Biochemist: The target is small ribosomal subunit protein bS20 from Eubacteriales: MANIKSAKKRIKVIDKKTAQNRRIKENLKKILKDYNQTLASGDLEAAAEKRTLAEKALKKAASRHTISKQSANRKVSQITRKLNAAKAAE

The starting antibody Fv, numbered sequentially along each chain, is: VH: EVQLVESGGGLVQPGGSLRLSCVASGLTFSGGMVSWVRQAPGKGLEWVSAIRLYRDTTYYSDSVKGRFTISRDSSMNTLYLQMDSLRVEDTAVYFCARQRISFIGDTVKPSFNLEYWGQGTLVTVSS VL: QSVVTQPPSVSAAPGQKVTISCSGGSFGSSYNSASWYQQLPGTAPKLLIYDNNKRASGIPDRFSGSKSGTSATLDITGLQTGDEADYYCGTNGSSPNTGVFGGGTKLTVL

Predicted starting complex, target first:
Amino acid sequence: MANIKSAKKRIKVIDKKTAQNRRIKENLKKILKDYNQTLASGDLEAAAEKRTLAEKALKKAASRHTISKQSANRKVSQITRKLNAAKAAE
Amino acid sequence: EVQLVESGGGLVQPGGSLRLSCVASGLTFSGGMVSWVRQAPGKGLEWVSAIRLYRDTTYYSDSVKGRFTISRDSSMNTLYLQMDSLRVEDTAVYFCARQRISFIGDTVKPSFNLEYWGQGTLVTVSS
Amino acid sequence: QSVVTQPPSVSAAPGQKVTISCSGGSFGSSYNSASWYQQLPGTAPKLLIYDNNKRASGIPDRFSGSKSGTSATLDITGLQTGDEADYYCGTNGSSPNTGVFGGGTKLTVL
């Protein structure tokens, strides 16, 4: 009897954490999409600002354990290399 | 939302000059490429000139090289096409168009993809 | 000097499919990609397809593109009367910082 109540509370906590992580991941996808679209338009000043926003969001998601620190660092490196390539092709 | 607006078209005699403007809103001319494209009445599209905005590197078609000069205003939202020694065959609607940057992975791929277009400005060269 | 050839006109009934081809010139390089533009009567051109086969934002999937060898194609399925327009292909010119267009194709929807 007591273990059933404890199990039900644990399931609710897991469901809330899963929903929160999904929302955070969807927001990251939106930020990265907006960065890539701005970069492709050639507005390099706006793209640089959005790269900084994406880095902050990635690092925050890593600190919340929604993504790994290694995954966040890799993604920050990728978006930075892409911006630098666009600047260099000028 | 991105808009490009051309202006400065009009009637001019052969040998005359005009300066066209292209004003951007919703993005800045801080990088990438912008092209001028023209269309003579009842004819197809012809690429005229382009500028790579980061260093203001310019390119011209053979038909206008030496007569036309593309440049950028310090405000970062206006481009110009200075047209000198105009000829009857320069009669056209002139469009300003913003090029999309293409990538292969983290590398820029040269491409010709004109993503945003203005509505054009008419230049008529006639005596 | 790169010359890009398109058929001058094509026609089909509503609901049918058309294919518009571009060939010659700079399409011979595997490195050069095709773009496609729609110009409705009295309007500016609009980007349909970039990088051979990618649809521009807001373009329905009944528009598709491909490139093979020296040739690029635009396919339009489920034709509508509103598709009646001039269609242009584009690619890089003789150098990578220049451009060239095909001569254009007038699509009539009968």

Structural biologist: Every structure and binding outcome here comes from prediction, and none from measurement.

Biochemist: What does heavy F103I do?

Structural biologist: It is expected to be a much weaker binder, so the start remains the incumbent. Phe103, in CDR-H3, rests against target Leu39 and Lys82, whereas isoleucine yields no reliable pose. A broad aromatic ring may cover these helical residues better than a shorter, branched side chain.

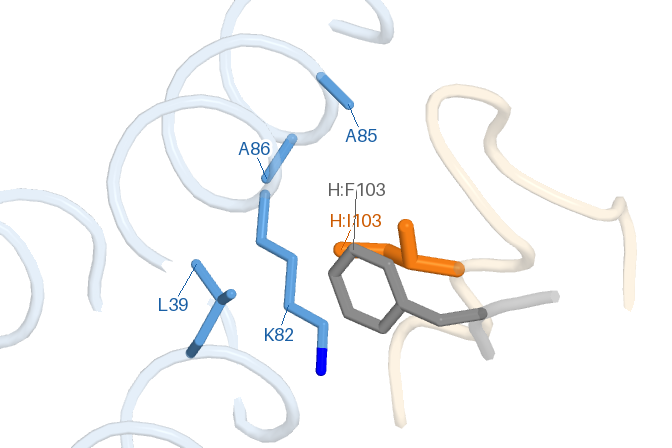
Heavy F103I near target Leu39, Lys82, Ala85 and Ala86, with the old side chain gray, the new one orange and the target blue. In every panel, a dashed line is a polar contact in that particular model; some don't hold up in repeat predictions, and the text doesn't count them.

Biochemist: And heavy R100I?

Structural biologist: It underperforms in silico and is dropped. Either residue at this CDR-H3 position lies against target Ala40, but heavy Leu27 loses its contact with target Asp43. Arginine may help position the neighboring loops.

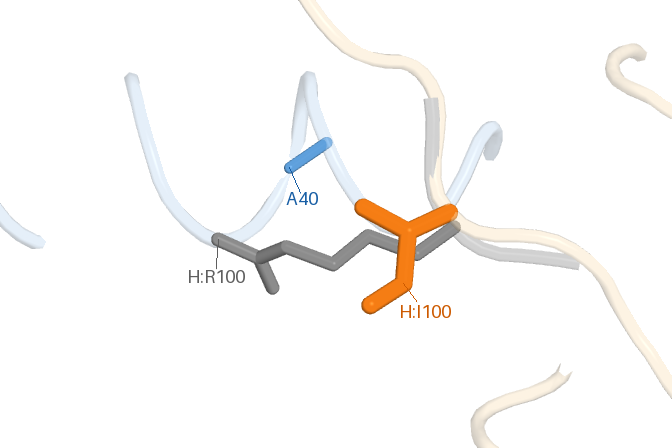
Heavy R100I beside target Ala40.

Biochemist: How does heavy P110R fare?

Structural biologist: The model makes it less likely to bind, so proline stays. Pro110 has no lasting target contact, while arginine adds a hydrogen bond to the backbone of target Ala89. Perhaps proline's shaping of CDR-H3 is worth more than that bond.

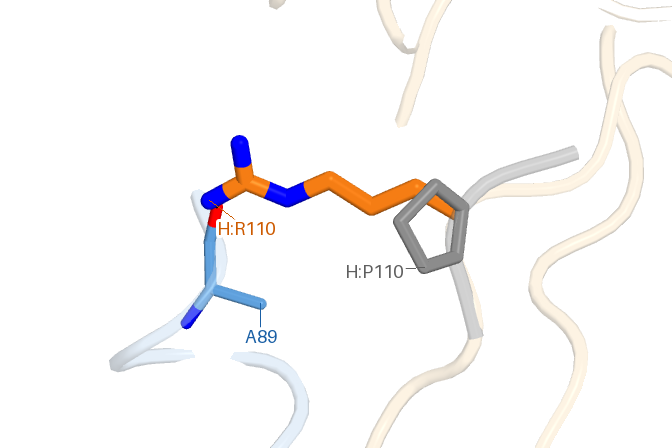
Heavy P110R beside target Ala89.

Biochemist: What about heavy D56G, T57S and Q99A together?

Structural biologist: This candidate outperforms in silico and becomes the incumbent. Positions 56 and 57 in CDR-H2 make no persistent target contact before or after, and position 99 in CDR-H3 still just grazes target Ala40 and Ser41. The gains lie elsewhere: the backbone of heavy Leu53 hydrogen-bonds to target Glu90, and heavy Tyr54 settles against target Leu44 and Lys87. Smaller side chains may let CDR-H2 seat better, though no single edit can take the credit.

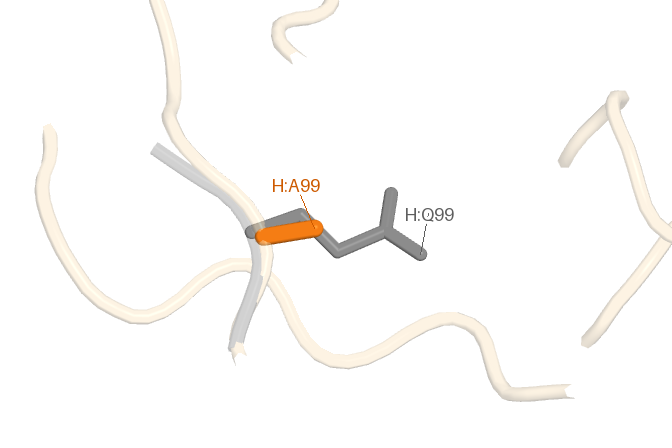
Heavy Q99A, with no target residue close enough to be drawn.

Biochemist: What happens with heavy R98S?

Structural biologist: It is expected to be a stronger binder and is carried forward. Arg98, at the base of CDR-H3, hydrogen-bonds to the backbone of target Ser41 and Gly42, while serine has no stable contact. Losing bonds doesn't explain a gain; possibly the bulky, charged arginine costs more to accommodate than it returns.

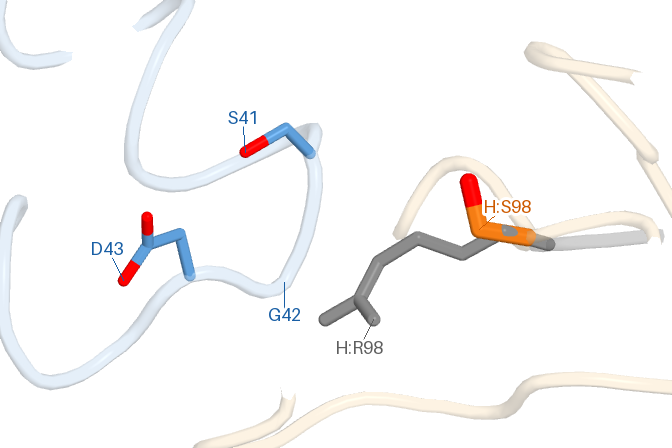
Heavy R98S near target Ser41, Gly42 and Asp43.

Biochemist: And heavy E115M?

Structural biologist: It performs about equally in silico, so the incumbent stands. Glu115 in CDR-H3 only brushes target Ser41, and methionine keeps no regular contact. The charge seems to matter little at this fringe position.

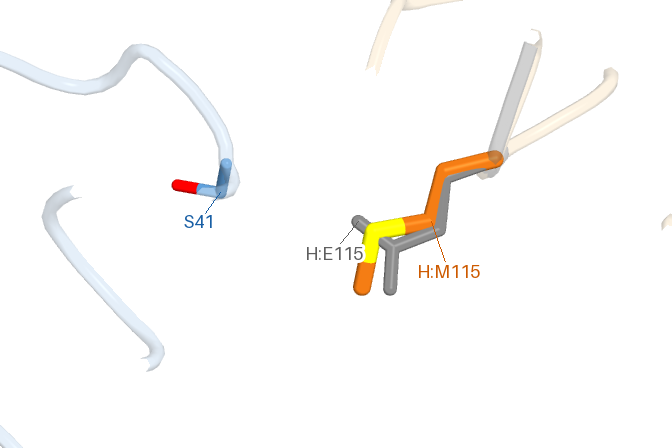
Heavy E115M near target Ser41.

Biochemist: What comes of heavy R55K and R100I with light S30A?

Structural biologist: By the model, binding is about as likely as before, and none of them is adopted here. Heavy Lys55 in CDR-H2 lies against target Glu90 as arginine does, preserving the positive charge. Heavy Ile100 has only a glancing contact with target Ala40, less than arginine's. Light position 30 in CDR-L1 makes no sustained contact either way. Since R100I alone underperforms, the other edits may offset it, though the background has also changed.

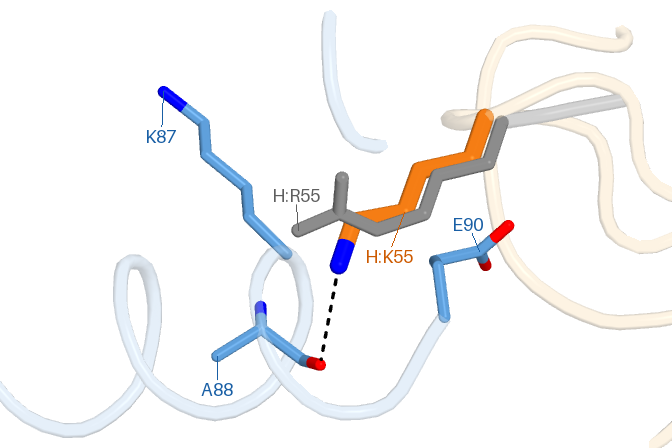
Heavy R55K near target Lys87, Ala88 and Glu90.

Biochemist: And heavy R55K with light S30A and N97D?

Structural biologist: That combination is more likely to bind, by the model, and becomes the incumbent. Heavy Lys55 keeps the packing against target Glu90 and adds a hydrogen bond to it from its own backbone. Neither light position 30 nor 97, in CDR-L3, engages the target consistently before or after. Relative to the previous candidate, this one both retains heavy Arg100 and adds light N97D, so either could account for the difference.

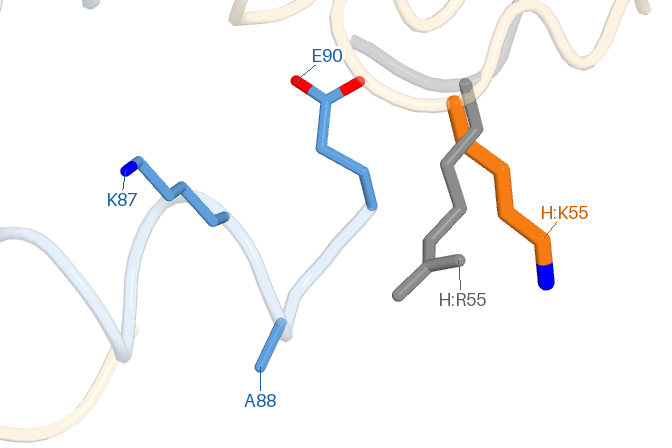
Heavy R55K alongside target Lys87, Ala88 and Glu90.

Biochemist: How about heavy R100Q, I101L and D106S?

Structural biologist: They underperform badly in silico and are discarded. Gln100 still meets target Ala40. Leu101 keeps the backbone-to-backbone hydrogen bond and packing with Ala40, but loses isoleucine's contact with target Gly42. Ser106 gives up aspartate's salt bridge to target Arg81 and leans on Lys82 instead. Heavy Lys55 also loses its bond to target Glu90. The missing charge pair is a plausible cause, but these CDR-H3 edits can't be separated.

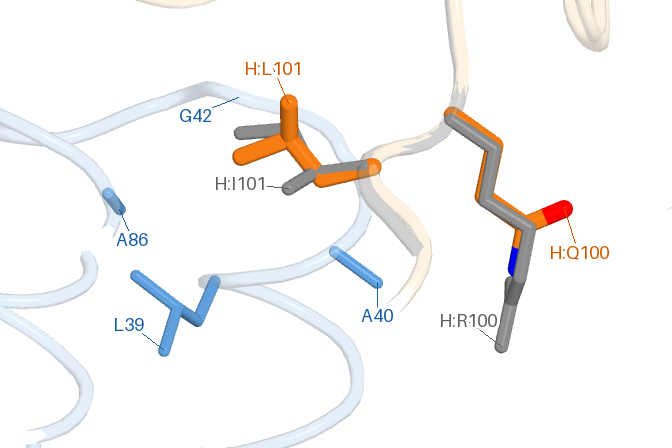
Heavy I101L and R100Q near target Leu39, Ala40, Gly42 and Ala86.

Biochemist: What does heavy L27I change?

Structural biologist: Predicted binding is essentially unchanged, and leucine stays. Both isomers at this CDR-H1 position sit against target Ser41 and Asp43, and heavy Thr28 gains some packing on Asp43. The spot appears to accept either shape.

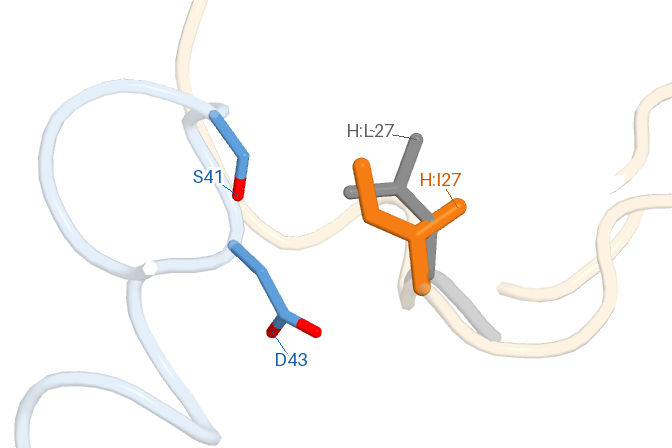
Heavy L27I beside target Ser41 and Asp43.

Biochemist: And heavy R52S?

Structural biologist: A far weaker binder is expected, so the incumbent holds. Arg52 in CDR-H2 lies against target Glu90, and with serine the model finds no dependable pose. A long, positive side chain suits that acidic residue at the end of the target chain, and serine offers neither reach nor charge.

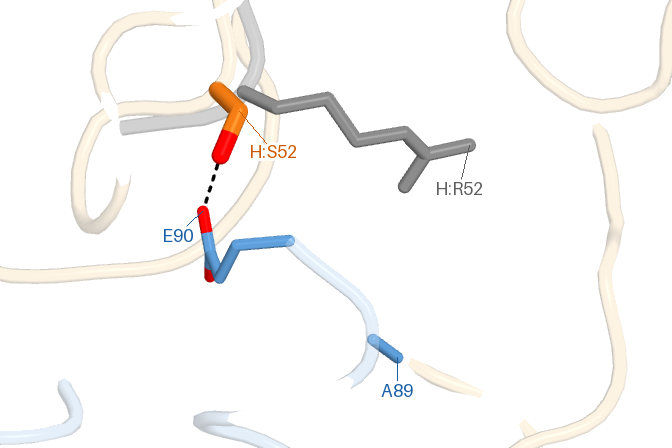
Heavy R52S near target Ala89 and Glu90.

Biochemist: What about heavy S30D, R100D and G105H?

Structural biologist: The model rates this candidate much less likely to bind, and it is set aside. No trustworthy pose emerges. In the incumbent, heavy Ser30 in CDR-H1 hydrogen-bonds to target Asp43 and the backbone of Leu44 and Glu45, and packs against Glu45. Aspartate there could be repelled by the two acids. But R100D also reverses a charge beside target Ala40, and G105H adds bulk where glycine skims target Lys82, so the blame is uncertain.

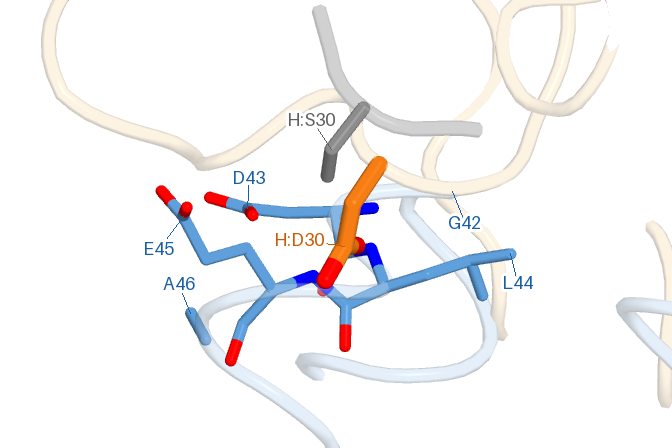
Heavy S30D laid onto the earlier design's pose, near target Gly42, Asp43, Leu44, Glu45 and Ala46.

Biochemist: How does heavy R52N do?

Structural biologist: It underperforms in silico, so arginine remains. Asparagine trades the packing on target Glu90 for a hydrogen bond to the backbone of Ala89. Meanwhile heavy Leu53, Tyr54 and Lys55 all lose their backbone bonds to Glu90. Arginine probably helps hold Glu90 against this loop; asparagine's one bond may explain why it suffers less than serine.

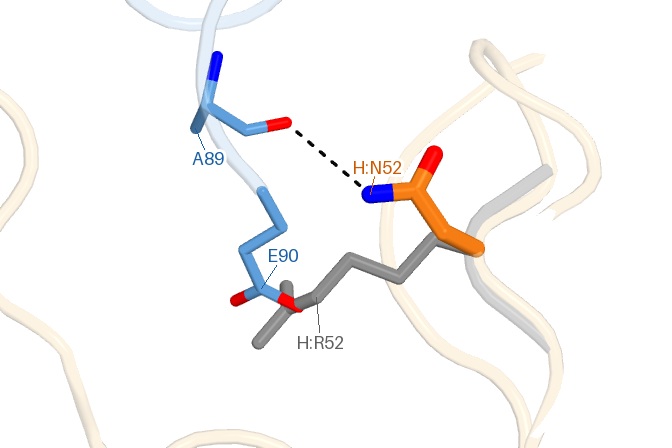
Heavy R52N near target Ala89 and Glu90.

Biochemist: And heavy G32D, R52M and D106T?

Structural biologist: This set is expected to bind far more weakly and isn't kept. It has no credible pose, so only the old contacts can guide us. The backbone of heavy Gly32 in CDR-H1 hydrogen-bonds to target Glu90, and aspartate could crowd or repel that residue. Methionine removes Arg52's positive charge beside Glu90, and threonine cannot form the salt bridge to target Arg81. Any of these might contribute.

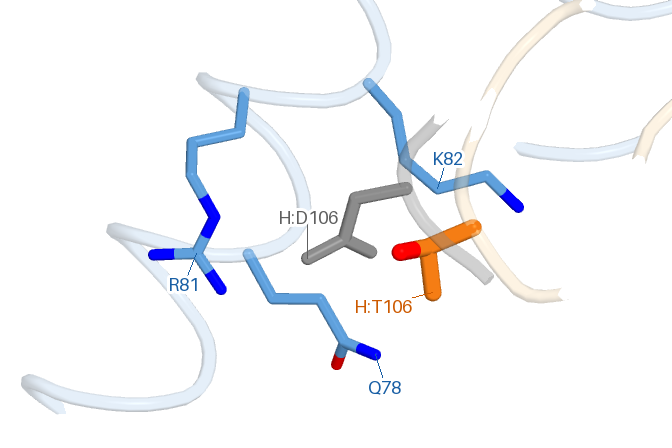
Heavy D106T laid onto the earlier design's pose, near target Gln78, Arg81 and Lys82.

Biochemist: What happens with heavy G32E, G105Q and D106Y?

Structural biologist: Binding becomes much less likely, by the model, and the incumbent stays. Again no pose is reliable. Glutamate puts an acid where glycine's backbone bonds to target Glu90, glutamine enlarges the position near target Lys82, and tyrosine removes the negative partner of target Arg81. These are reasonable suspects, but none is tested alone.

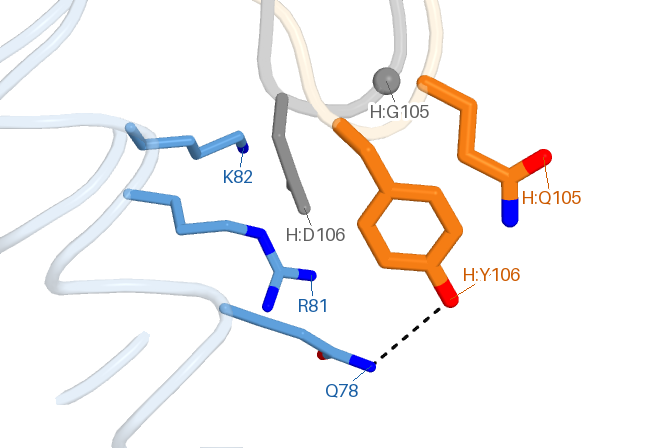
Heavy D106Y and G105Q near target Gln78, Arg81 and Lys82.

Biochemist: Which design is best overall?

Structural biologist: The one carrying heavy R55K, D56G, T57S, R98S and Q99A, plus light S30A and N97D. It far outperforms the start in silico, with a confidently predicted interface. Its sequence is: VH: EVQLVESGGGLVQPGGSLRLSCVASGLTFSGGMVSWVRQAPGKGLEWVSAIRLYKGSTYYSDSVKGRFTISRDSSMNTLYLQMDSLRVEDTAVYFCASARISFIGDTVKPSFNLEYWGQGTLVTVSS VL: QSVVTQPPSVSAAPGQKVTISCSGGSFGSAYNSASWYQQLPGTAPKLLIYDNNKRASGIPDRFSGSKSGTSATLDITGLQTGDEADYYCGTNGSSPDTGVFGGGTKLTVL

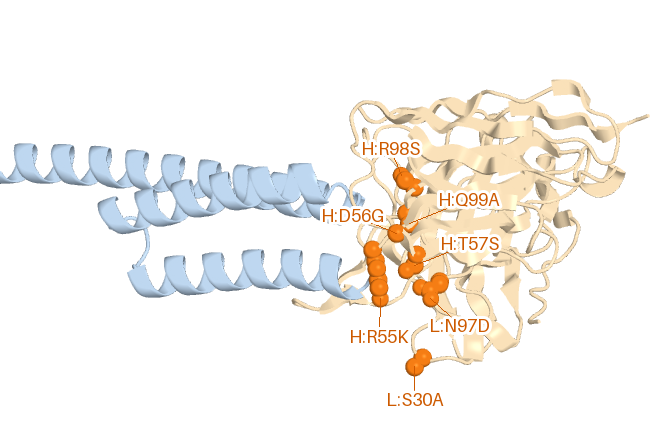
The whole final complex, with the target pale blue, the binder pale orange and side chains that differ from the start as orange spheres.

Biochemist: So what does this target want from a binder?

Structural biologist: The predictions favor an interface carried by the heavy chain. Target Glu90 takes backbone hydrogen bonds from heavy Gly32, Leu53, Tyr54 and Lys55, with a long, positive Arg52 alongside and the Tyr54 ring against target Leu44 and Lys87. The acidic stretch from target Asp43 to Glu45 is met by small, polar heavy Thr28 and Ser30, with leucine or isoleucine at 27.

Along the target helices, the predictions favor aromatic heavy Phe103 over Leu39 and Lys82, and arginine rather than isoleucine at heavy 100. The best design also keeps hydrophobic heavy Ile101 on Ala40, Val108 on Ala85 and Ala89, and acidic Asp106 opposite Arg81. Behind these contacts, serine is preferred to arginine at heavy 98, and proline to arginine at 110.

They argue against shortening and neutralizing heavy Arg52 or swapping the Phe103 ring for isoleucine. On evidence from combined edits only, they also disfavor acids at heavy 30 or 32, bulk at 105 and loss of the charge at 106. An extra hydrogen bond alone is no assurance of better predicted binding.